Substitutions in a helical minibinder against a Flavobacterium lipocalin-family protein

An asparagine near the end of the target's chain is the most distinctive residue of this site. It is a polar, hydrogen-bonding side chain on a strand, in a surface otherwise made largely of valines, threonines, a glycine and a few aspartates. The target is a lipocalin family protein from Flavobacterium, and the binder is a 70-residue helical minibinder. All structures and outcomes here are computed, not measured, and any real binding would need experimental confirmation.

Target sequence: MIPLESKWDLVKVGTVVDGVENLTDPPQNASGCRKDYLDLKLDNTATMGDYDSTISACALTETKGIYSRSHNDLTISISGTTQVSDIMNLTNKELKLKNKATGVISVYSR
Starting binder sequence: NSSSSSRASIMMFREIRVLIFIAERARGRRSERLIEVIASLIRQMPDPEMRRELMQMLMRVRRRNRRRSQ

Predicted structure:
């Protein structure tokens, strides 16, 4: 019903500190670069976009892989390395992920 | 071929940098607890160059925290 397939812009990042979720603007946002993104396509390809404000005027690096979903687990595989996240929230406007290995929370919007 | 494995590690590198950023903004005991967790995660990185770079970033945060408490 709620589609996962979309280009999702990163709007908040965080983790749990002392039992409380702490969200902040993504660290790469200091120079007004465009937002990092996660593009999940219908053909199961995934593209991660990273704008680097520290090296050049917002140079974009794209990393491509595949993704799959099983219930509330989102798996992204890049060059044989796998990241598994909990889908903590999925609405028409928000995708909230928590990386199971790092505990990092990423909040995306579309 | 081995350069493609560094691309595969970029996702974890990015997330550890987020944790370091949060630790830098945190205060006192909270920052120290985060630094310990981050050090453990850095040790799990397969790429030794990434481990060294991230540890350098983490130590700068720890030094800054100590200067502020002095």
């Amino acid at each position: 019903m709620i589609p996962l397939e979309s280009k999702w812009d990163l709007v908040k990042v965080g983790t749990v500190v002392d039992g409380v979720e702490n969200l902040t603007d993504p660290p790469q946002n200091a120079s007004g670069c465009r937002k990092d993104y996660l593009d999940l396509k219908l053909d199961n390809t995934a593209t991660m976009g990273d704008y680097d404000s520290t090296i050049s005027a917002c140079a974009l690096t794209e990393t491509k892989g595949i993704y799959s979903r099983s219930h509330n687990d989102l798996t992204i595989s890049i060059s044989g390395t796998t990241q598994v996240s909990d889908i903590m929230n999925l609405t028409n406007k928000e995708l909230k992920l928590k990386n199971k290995a790092t505990g990092v929370i990423s909040v995306y919007s579309r | 071929n081995s350069s493609s494995s560094s691309r595969a590690s970029i996702m974890m590198f990015r997330e550890i940098r987020v944790l370091i950023f949060i630790a830098e903004r945190a205060r006192g005991r909270r920052s120290e607890r985060l630094i310990e967790v981050i050090a453990s995660l850095i040790r799990q990185m397969p790429d030794p160059e990434m481990r060294r770079e991230l540890m350098q970033m983490l130590m700068r945060v720890r030094r800054r925290n100590r200067r502020r408490s002095q």

That asparagine is the target's N99. In the starting model, E15 on the binder's helix 1 hydrogen-bonds to it and to the target's T102. Around E15, helix 1 lays V18, L19, F21 and I22 against the target's V13, G14, T15, T24, P27 and V104, while M11 reaches I78 and Q83. Helix 2 brings R30 and L34 to the target's V17, and L41 to T102. Charge frames the patch: binder R14 pairs with target D36 and packs on D50, and binder R33 pairs with target D18. Each design below is compared with the current lead, which at first is this starting binder.

The first design is I22T. I22 sits on helix 1 and packs on the target's G14. The substitution is disfavored by the calculation, and the starting binder remains the current lead. The model does not settle on a reliable placement for T22, so no new contacts can be read. A likely reason is that threonine puts a polar hydroxyl where a purely hydrophobic side chain had been.

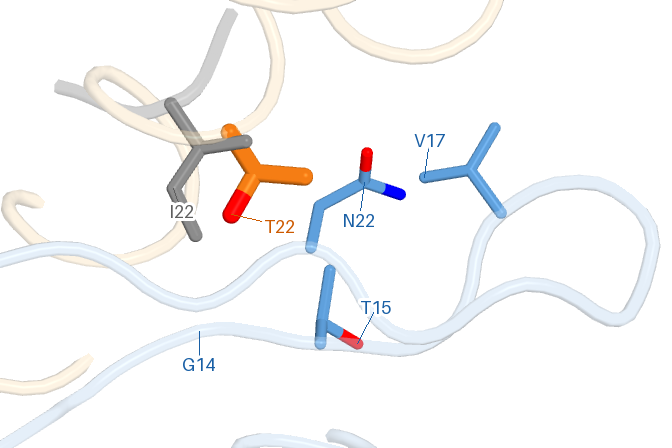
Close-up of I22T near the target's G14, T15, V17 and N22, with the old side chain in gray, the new one in orange and the target's residues in blue. In every panel, a dashed line is a polar contact in that particular model; a bond that most other predictions lack is treated as absent in the text.

Next comes E15D, which shortens the acid that hydrogen-bonds to the target's N99 and T102 and packs on N99 and V104. This design comes out ahead in the prediction and becomes the current lead. D15 keeps both hydrogen bonds, and its packing now falls on the target's T102 and V104. The shorter acid probably suits the space here, though the contacts alone hardly explain the gain.

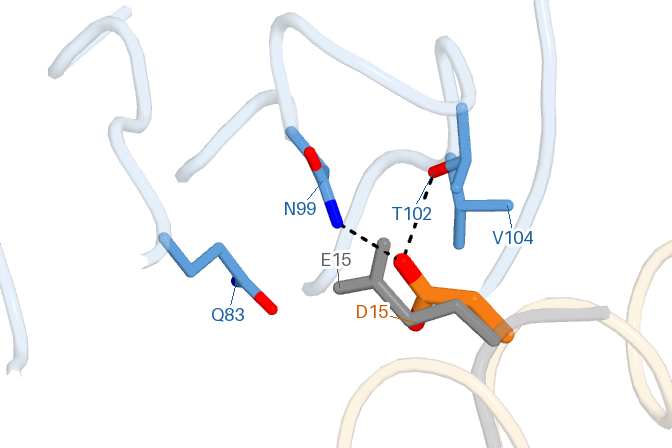
Close-up of E15D beside the target's Q83, N99, T102 and V104.

D15N then tests the same position, swapping the acid for its neutral amide of nearly the same size. D15 in the lead hydrogen-bonds to the target's N99 and T102. Predicted binding is weaker, and D15 stays. N15 has no dependable modelled position, but since size barely changes, the lost negative charge is the likely cause.

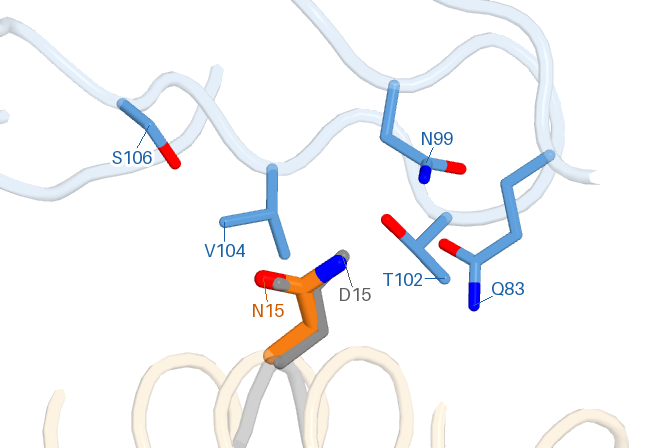
Close-up of D15N beside the target's Q83, N99, T102, V104 and S106.

A combined design follows: V18Y + R25L + R30H. V18 packs on the target's V13 and V104, R30 on helix 2 packs on the target's V17, and R25 has no steady contact with the target. The combination is far less likely to bind, by the model, and is not carried forward. None of the three new side chains is placed with confidence. Tyrosine may be too bulky for the spot V18 fills, but the design does not separate the three substitutions.

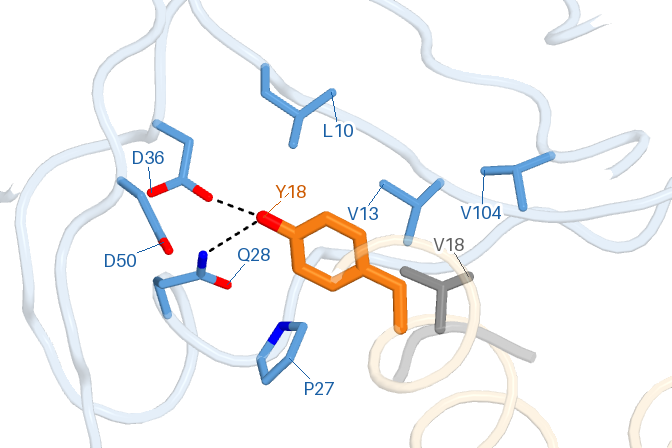
Close-up of V18Y near the target's L10, V13, P27, Q28, D36, D50 and V104.

R7L + R30Q removes two positive charges. R7 only grazes the target's S79, and R30 packs on the target's V17. The pair is computed to be favorable and becomes the current lead. L7 now makes light contact with the target's T63, I78 and S79, and Q30 still packs on V17. Elsewhere, binder R33 gains packing on target D18, while binder R14 loses its salt bridge with target D36. A hydrophobic leucine plausibly suits the target's I78 better than arginine does, though the two changes were not tried apart.

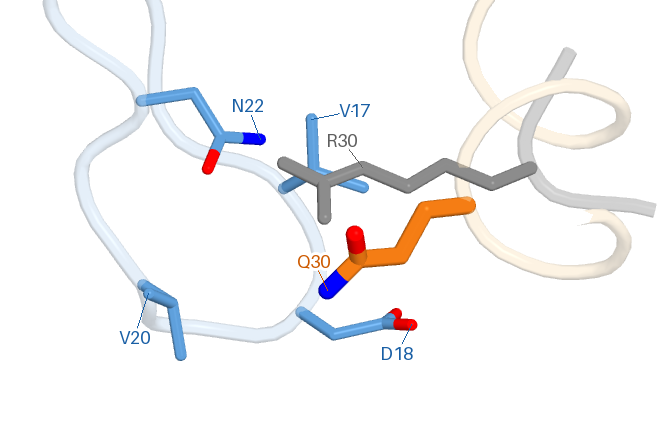
Close-up of R30Q near the target's V17, D18, V20 and N22.

D15L returns to the acid that bonds to the target's N99 and T102 and replaces it with a hydrophobic side chain. The substitution is strongly disfavored by the calculation, so D15 is kept. L15 cannot be placed reliably. Leucine can neither carry the charge nor form the side-chain hydrogen bonds, which probably accounts for the drop.

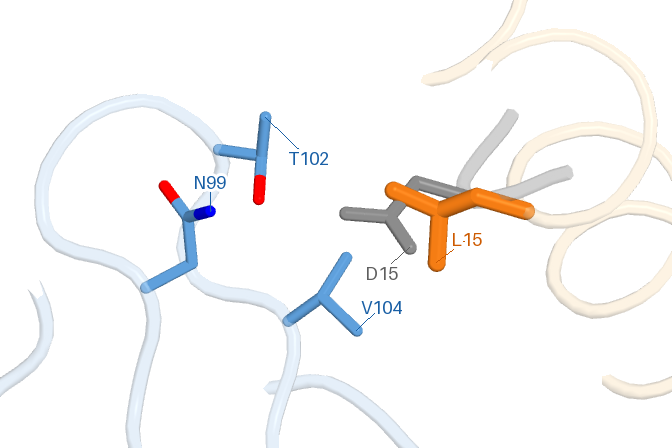
Close-up of D15L beside the target's N99, T102 and V104.

F21A trims a large aromatic side chain on helix 1 that packs on the target's T24 and P27. This design falls behind in the prediction, and F21 stays in the current lead. A21 makes only slight contact with the target's P27. Binder R25 picks up a hydrogen bond to target T24, which evidently does not make up the difference. The missing aromatic bulk is the likely reason.

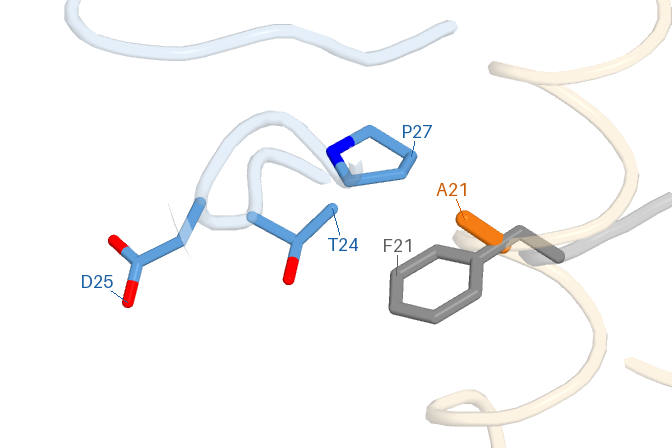
Close-up of F21A near the target's T24, D25 and P27.

I22V makes a small trim at a position that, in the current lead, packs on the target's G14 and T15. The calculation finds essentially no change, and I22 is retained. V22 packs on the target's G14 and N22, while binder M12 gains packing on T102 and binder L34 on T15. Valine is slightly smaller but just as nonpolar, which fits the even result.

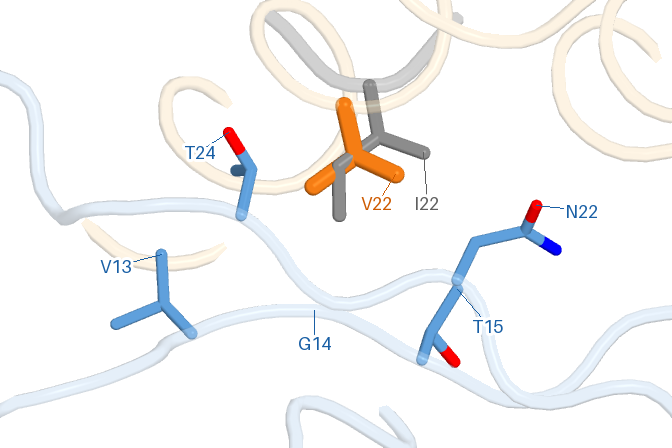
Close-up of I22V near the target's V13, G14, T15, N22 and T24.

R14K + F21H + I22V combines three positions on helix 1. R14 packs on and forms a salt bridge with the target's D50, F21 packs on T24 and P27, and I22 on G14 and T15. Predicted binding is stronger, and all three substitutions enter the current lead. K14 keeps the salt bridge and packing with D50, H21 packs on P27, and V22 packs on G14. Binder R25 now hydrogen-bonds to and packs on target T24, and binder M12 packs on target T102. Histidine keeps an aromatic ring against the proline, which may help, but the gain belongs to the group.

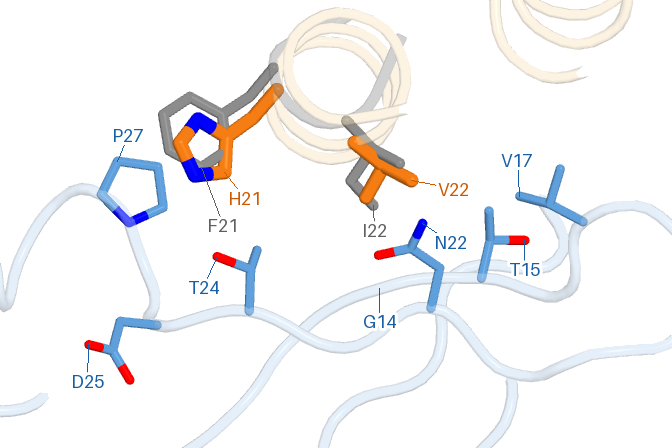
Close-up of I22V and F21H near the target's G14, T15, V17, N22, T24, D25 and P27.

D15I + V18W + V22T also changes three helix 1 positions. D15 bonds to the target's N99 and T102, V18 packs on V13 and V104, and V22 packs on G14. The result is computed to be strongly unfavorable, and the lead is unchanged. No trustworthy pose emerges for the new side chains. Losing the acid at 15 is a probable contributor, since isoleucine cannot replace its charge, but the shares of the three are unknown.

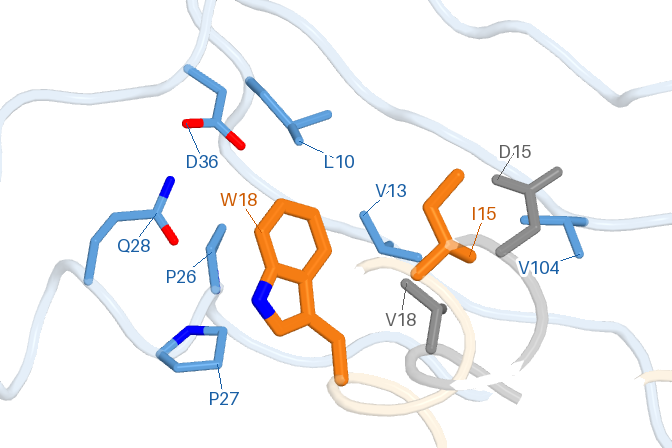
Close-up of V18W and D15I near the target's L10, V13, P26, P27, Q28, D36 and V104.

L19A + V22A + R25S + Q30Y spans both helices. L19 packs on the target's T15 and V104, V22 on G14, and Q30 on V17, while R25 hydrogen-bonds to and packs on T24. This design lands far behind in the prediction and is dropped. Its modelled placement is too uncertain to yield contacts. Two alanines remove hydrophobic bulk from helix 1, a plausible cause that the combination cannot isolate.

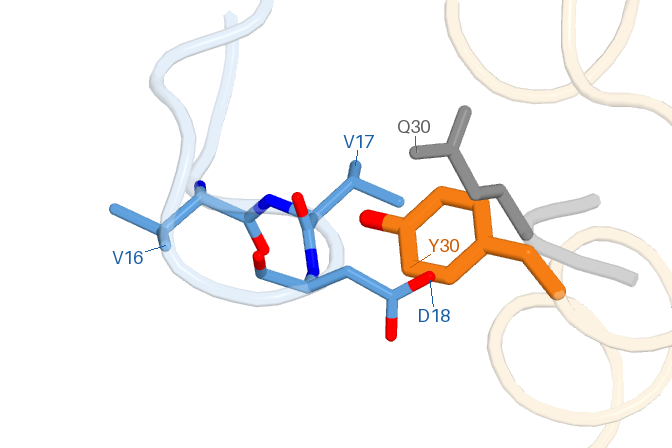
Close-up of Q30Y, with the variant laid onto the earlier design's pose, near the target's V16, V17 and D18.

M11H + L41A touches two outlying contacts. M11 on helix 1 packs on the target's Q83, and L41 on helix 2 lightly touches A101 and T102. The model rates this pair much less likely to bind, and neither substitution is kept. H11 now just grazes the target's Q83, A41 has no steady contact, and binder D15 loses its hydrogen bond to target N99. New packing of binder Q30 on target V20 and binder L34 on target N22 does not compensate. Less hydrophobic surface at both positions is a reasonable explanation for the pair.

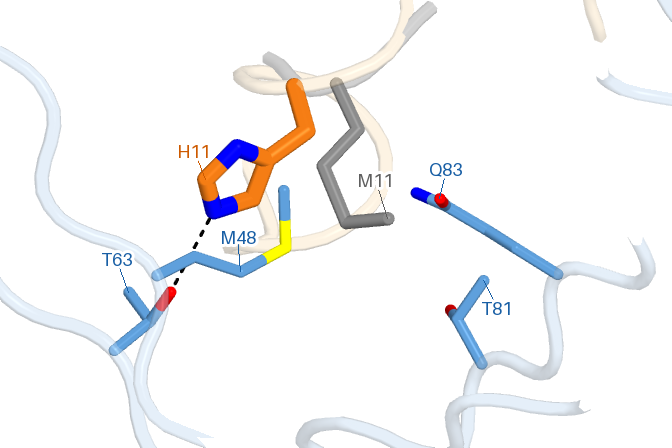
Close-up of M11H near the target's M48, T63, T81 and Q83.

A8T + K14E + D15L + L19I rewrites much of helix 1. A8 packs on the target's T81, K14 forms a salt bridge with D50, D15 bonds to N99 and T102, and L19 packs on T15 and V104. The design is heavily disfavored by the calculation, leaving the lead as it was. The new side chains have no reliable pose. K14E would set an acid near the target's acidic D50, where repulsion is expected, though D15L alone was already strongly unfavorable in the prediction.

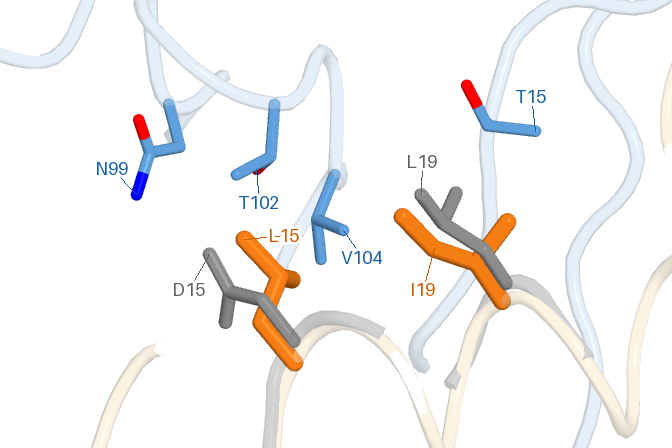
Close-up of D15L and L19I, with the variant laid onto the earlier design's pose, near the target's T15, N99, T102 and V104.

R33K exchanges one basic side chain for another on helix 2, where R33 packs on and forms a salt bridge with the target's D18. Predicted binding is about level, and R33 remains. K33 keeps the salt bridge and packs on both V17 and D18 of the target, while binder A8 loses its packing on target T81. The preserved positive charge probably explains why so little changes.

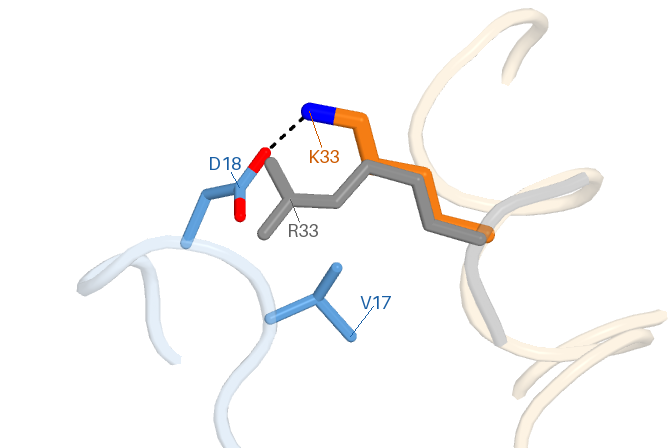
Close-up of R33K near the target's V17 and D18.

V18I + I20L + I35L + R64D includes just one residue in steady contact with the target: V18, which packs on V13 and V104. I20, I35 and R64 lie on helices 1, 2 and 3, away from steady contact. The group is favored by the calculation and becomes the current lead. I18 packs on the same two target residues, the other three still make no steady contact, and binder K14 loses its packing on target D50. The contacts do not explain the gain, and it cannot be assigned to any one substitution.

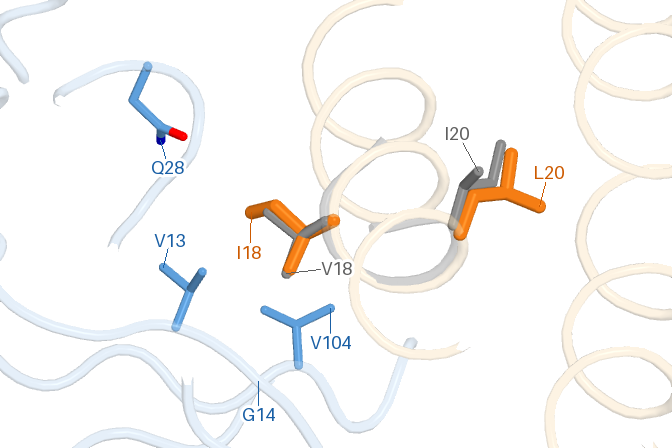
Close-up of V18I and I20L near the target's V13, G14, Q28 and V104.

S4Q + R25M + L41I spreads three changes across the interface. S4 uses its backbone to hydrogen-bond to the target's T81, R25 hydrogen-bonds to and packs on T24, and L41 lightly touches A101 and T102. The combination is computed to be far less favorable, and it is set aside. Q4 keeps the backbone bond to the target's T81 and adds packing and a hydrogen bond at S79, and I41 packs on T102, but M25 has no steady contact. Methionine cannot replace arginine's polar bond to the target's T24, a plausible reason that remains unisolated.

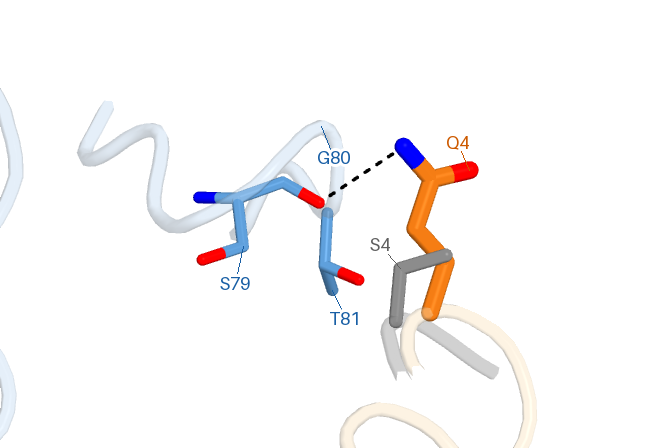
Close-up of S4Q near the target's S79, G80 and T81.

A8Y + I18Q enlarges one side chain and makes another polar. A8 slightly touches the target's T81, and I18 packs on V13 and V104. By the model, this design is much less likely to bind, and the lead stands. Y8 does pack on the target's T81, but Q18 keeps only V13 and loses V104. Binder K14, V22 and R33 gain packing on target D50, T24 and V17 respectively, while binder M12 loses T102 and binder Q30 loses V17. A polar amide is probably a poor match for the valines at 18, though Y8 may share the blame.

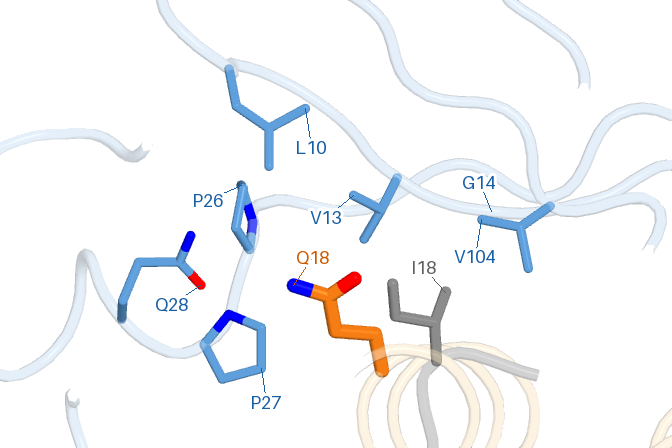
Close-up of I18Q near the target's L10, V13, G14, P26, P27, Q28 and V104.

L7H + R25S + Q30M + R33Y works at the edges of both helices. L7 packs on the target's T63 and I78, R25 hydrogen-bonds to and packs on T24, Q30 packs on V17, and R33 forms a salt bridge with D18. Predicted binding is weaker, and none of the four is adopted. H7 adds the target's T81 to its contacts and M30 adds V20, but S25 has no steady contact and Y33 packs on V17 without the salt bridge. Binder M12 also loses target T102. The loss of two arginine contacts is a likely factor, not a proven one.

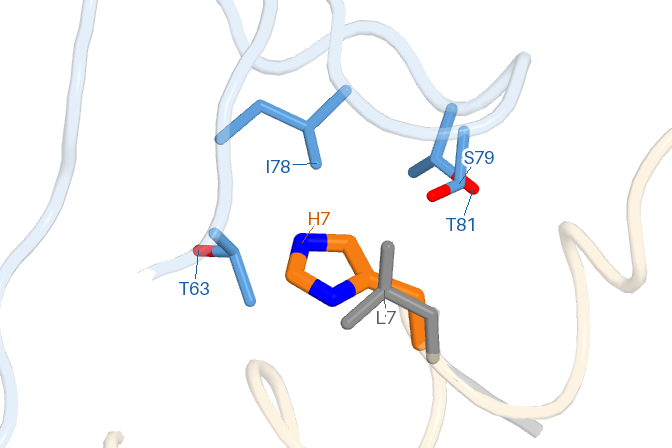
Close-up of L7H near the target's T63, I78, S79 and T81.

L34I changes only the branching of a hydrophobic side chain on helix 2, where L34 packs on the target's T15 and V17. The substitution comes out ahead in the prediction and joins the current lead. I34 keeps both contacts and adds the target's N22. Elsewhere, the side chains of binder H21 and Q30 gain hydrogen bonds to the backbones of target D25 and V17, and binder V22 gains packing on V13. Binder I18 loses V104, and Q30 no longer packs on V17. Isoleucine's shape probably fits this part of the strands better.

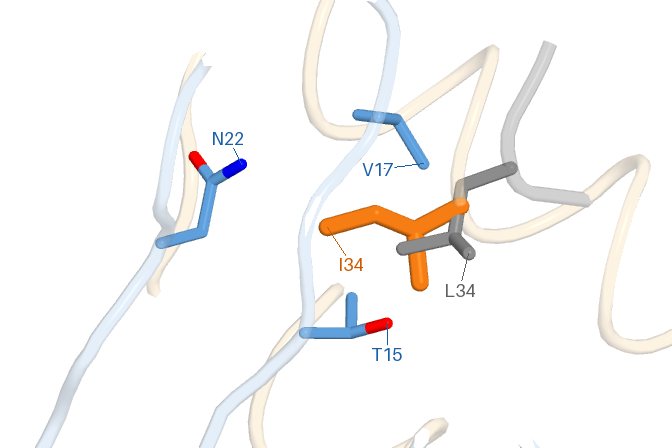
Close-up of L34I near the target's T15, V17 and N22.

This lead is the best design overall, and its predicted binding is far stronger than that of the starting binder. It carries R7L, R14K, E15D, V18I, I20L, F21H, I22V, R30Q, L34I, I35L and R64D, and its modelled interface is confident.

Final binder sequence: NSSSSSLASIMMFKDIRILLHVAERARGRQSERILEVIASLIRQMPDPEMRRELMQMLMRVRRDNRRRSQ

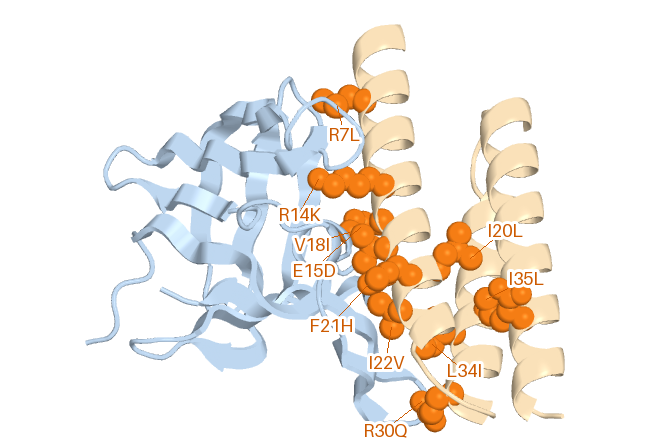
The whole final complex, with the target in pale blue, the binder in pale orange and the side chains that differ from the start shown as orange spheres.

Taken together, the predictions favor a binder built around an acid at position 15, facing the target's N99 and T102. Aspartate is preferred to glutamate there, and asparagine and leucine each fail alone in the calculation, so both charge and length appear to matter.

Next to it, the target's strands ask for compact hydrophobic side chains. At 22, valine and isoleucine are predicted to be equivalent, while threonine alone is unfavorable. At 34, isoleucine is preferred to leucine. At 18, valine or isoleucine is the safer choice: tyrosine, tryptophan and glutamine all appear in losing designs, though always with other changes. Leucine at 19 and 41 and methionine at 11 also look worth keeping, on the same combined evidence. At 21, the predictions favor an aromatic side chain near the target's P27. Alanine loses alone, while histidine gains only as part of a group.

Around this core, the target's aspartates call for basic side chains. Lysine and arginine are nearly interchangeable at 33, opposite the target's D18, and either forms a salt bridge with D50 from position 14. An acid at 14 is best avoided, though it was tried only in a group. Arginine at 25 is worth keeping for the target's T24, since leucine, serine and methionine there all belong to losing combinations. Leucine at 7 and glutamine at 30 sit in the best design, but neither has been tested alone. Finally, the predictions caution against judging by added contacts: several losing designs gained some, while the group that brought in I18 scored its gain without adding any.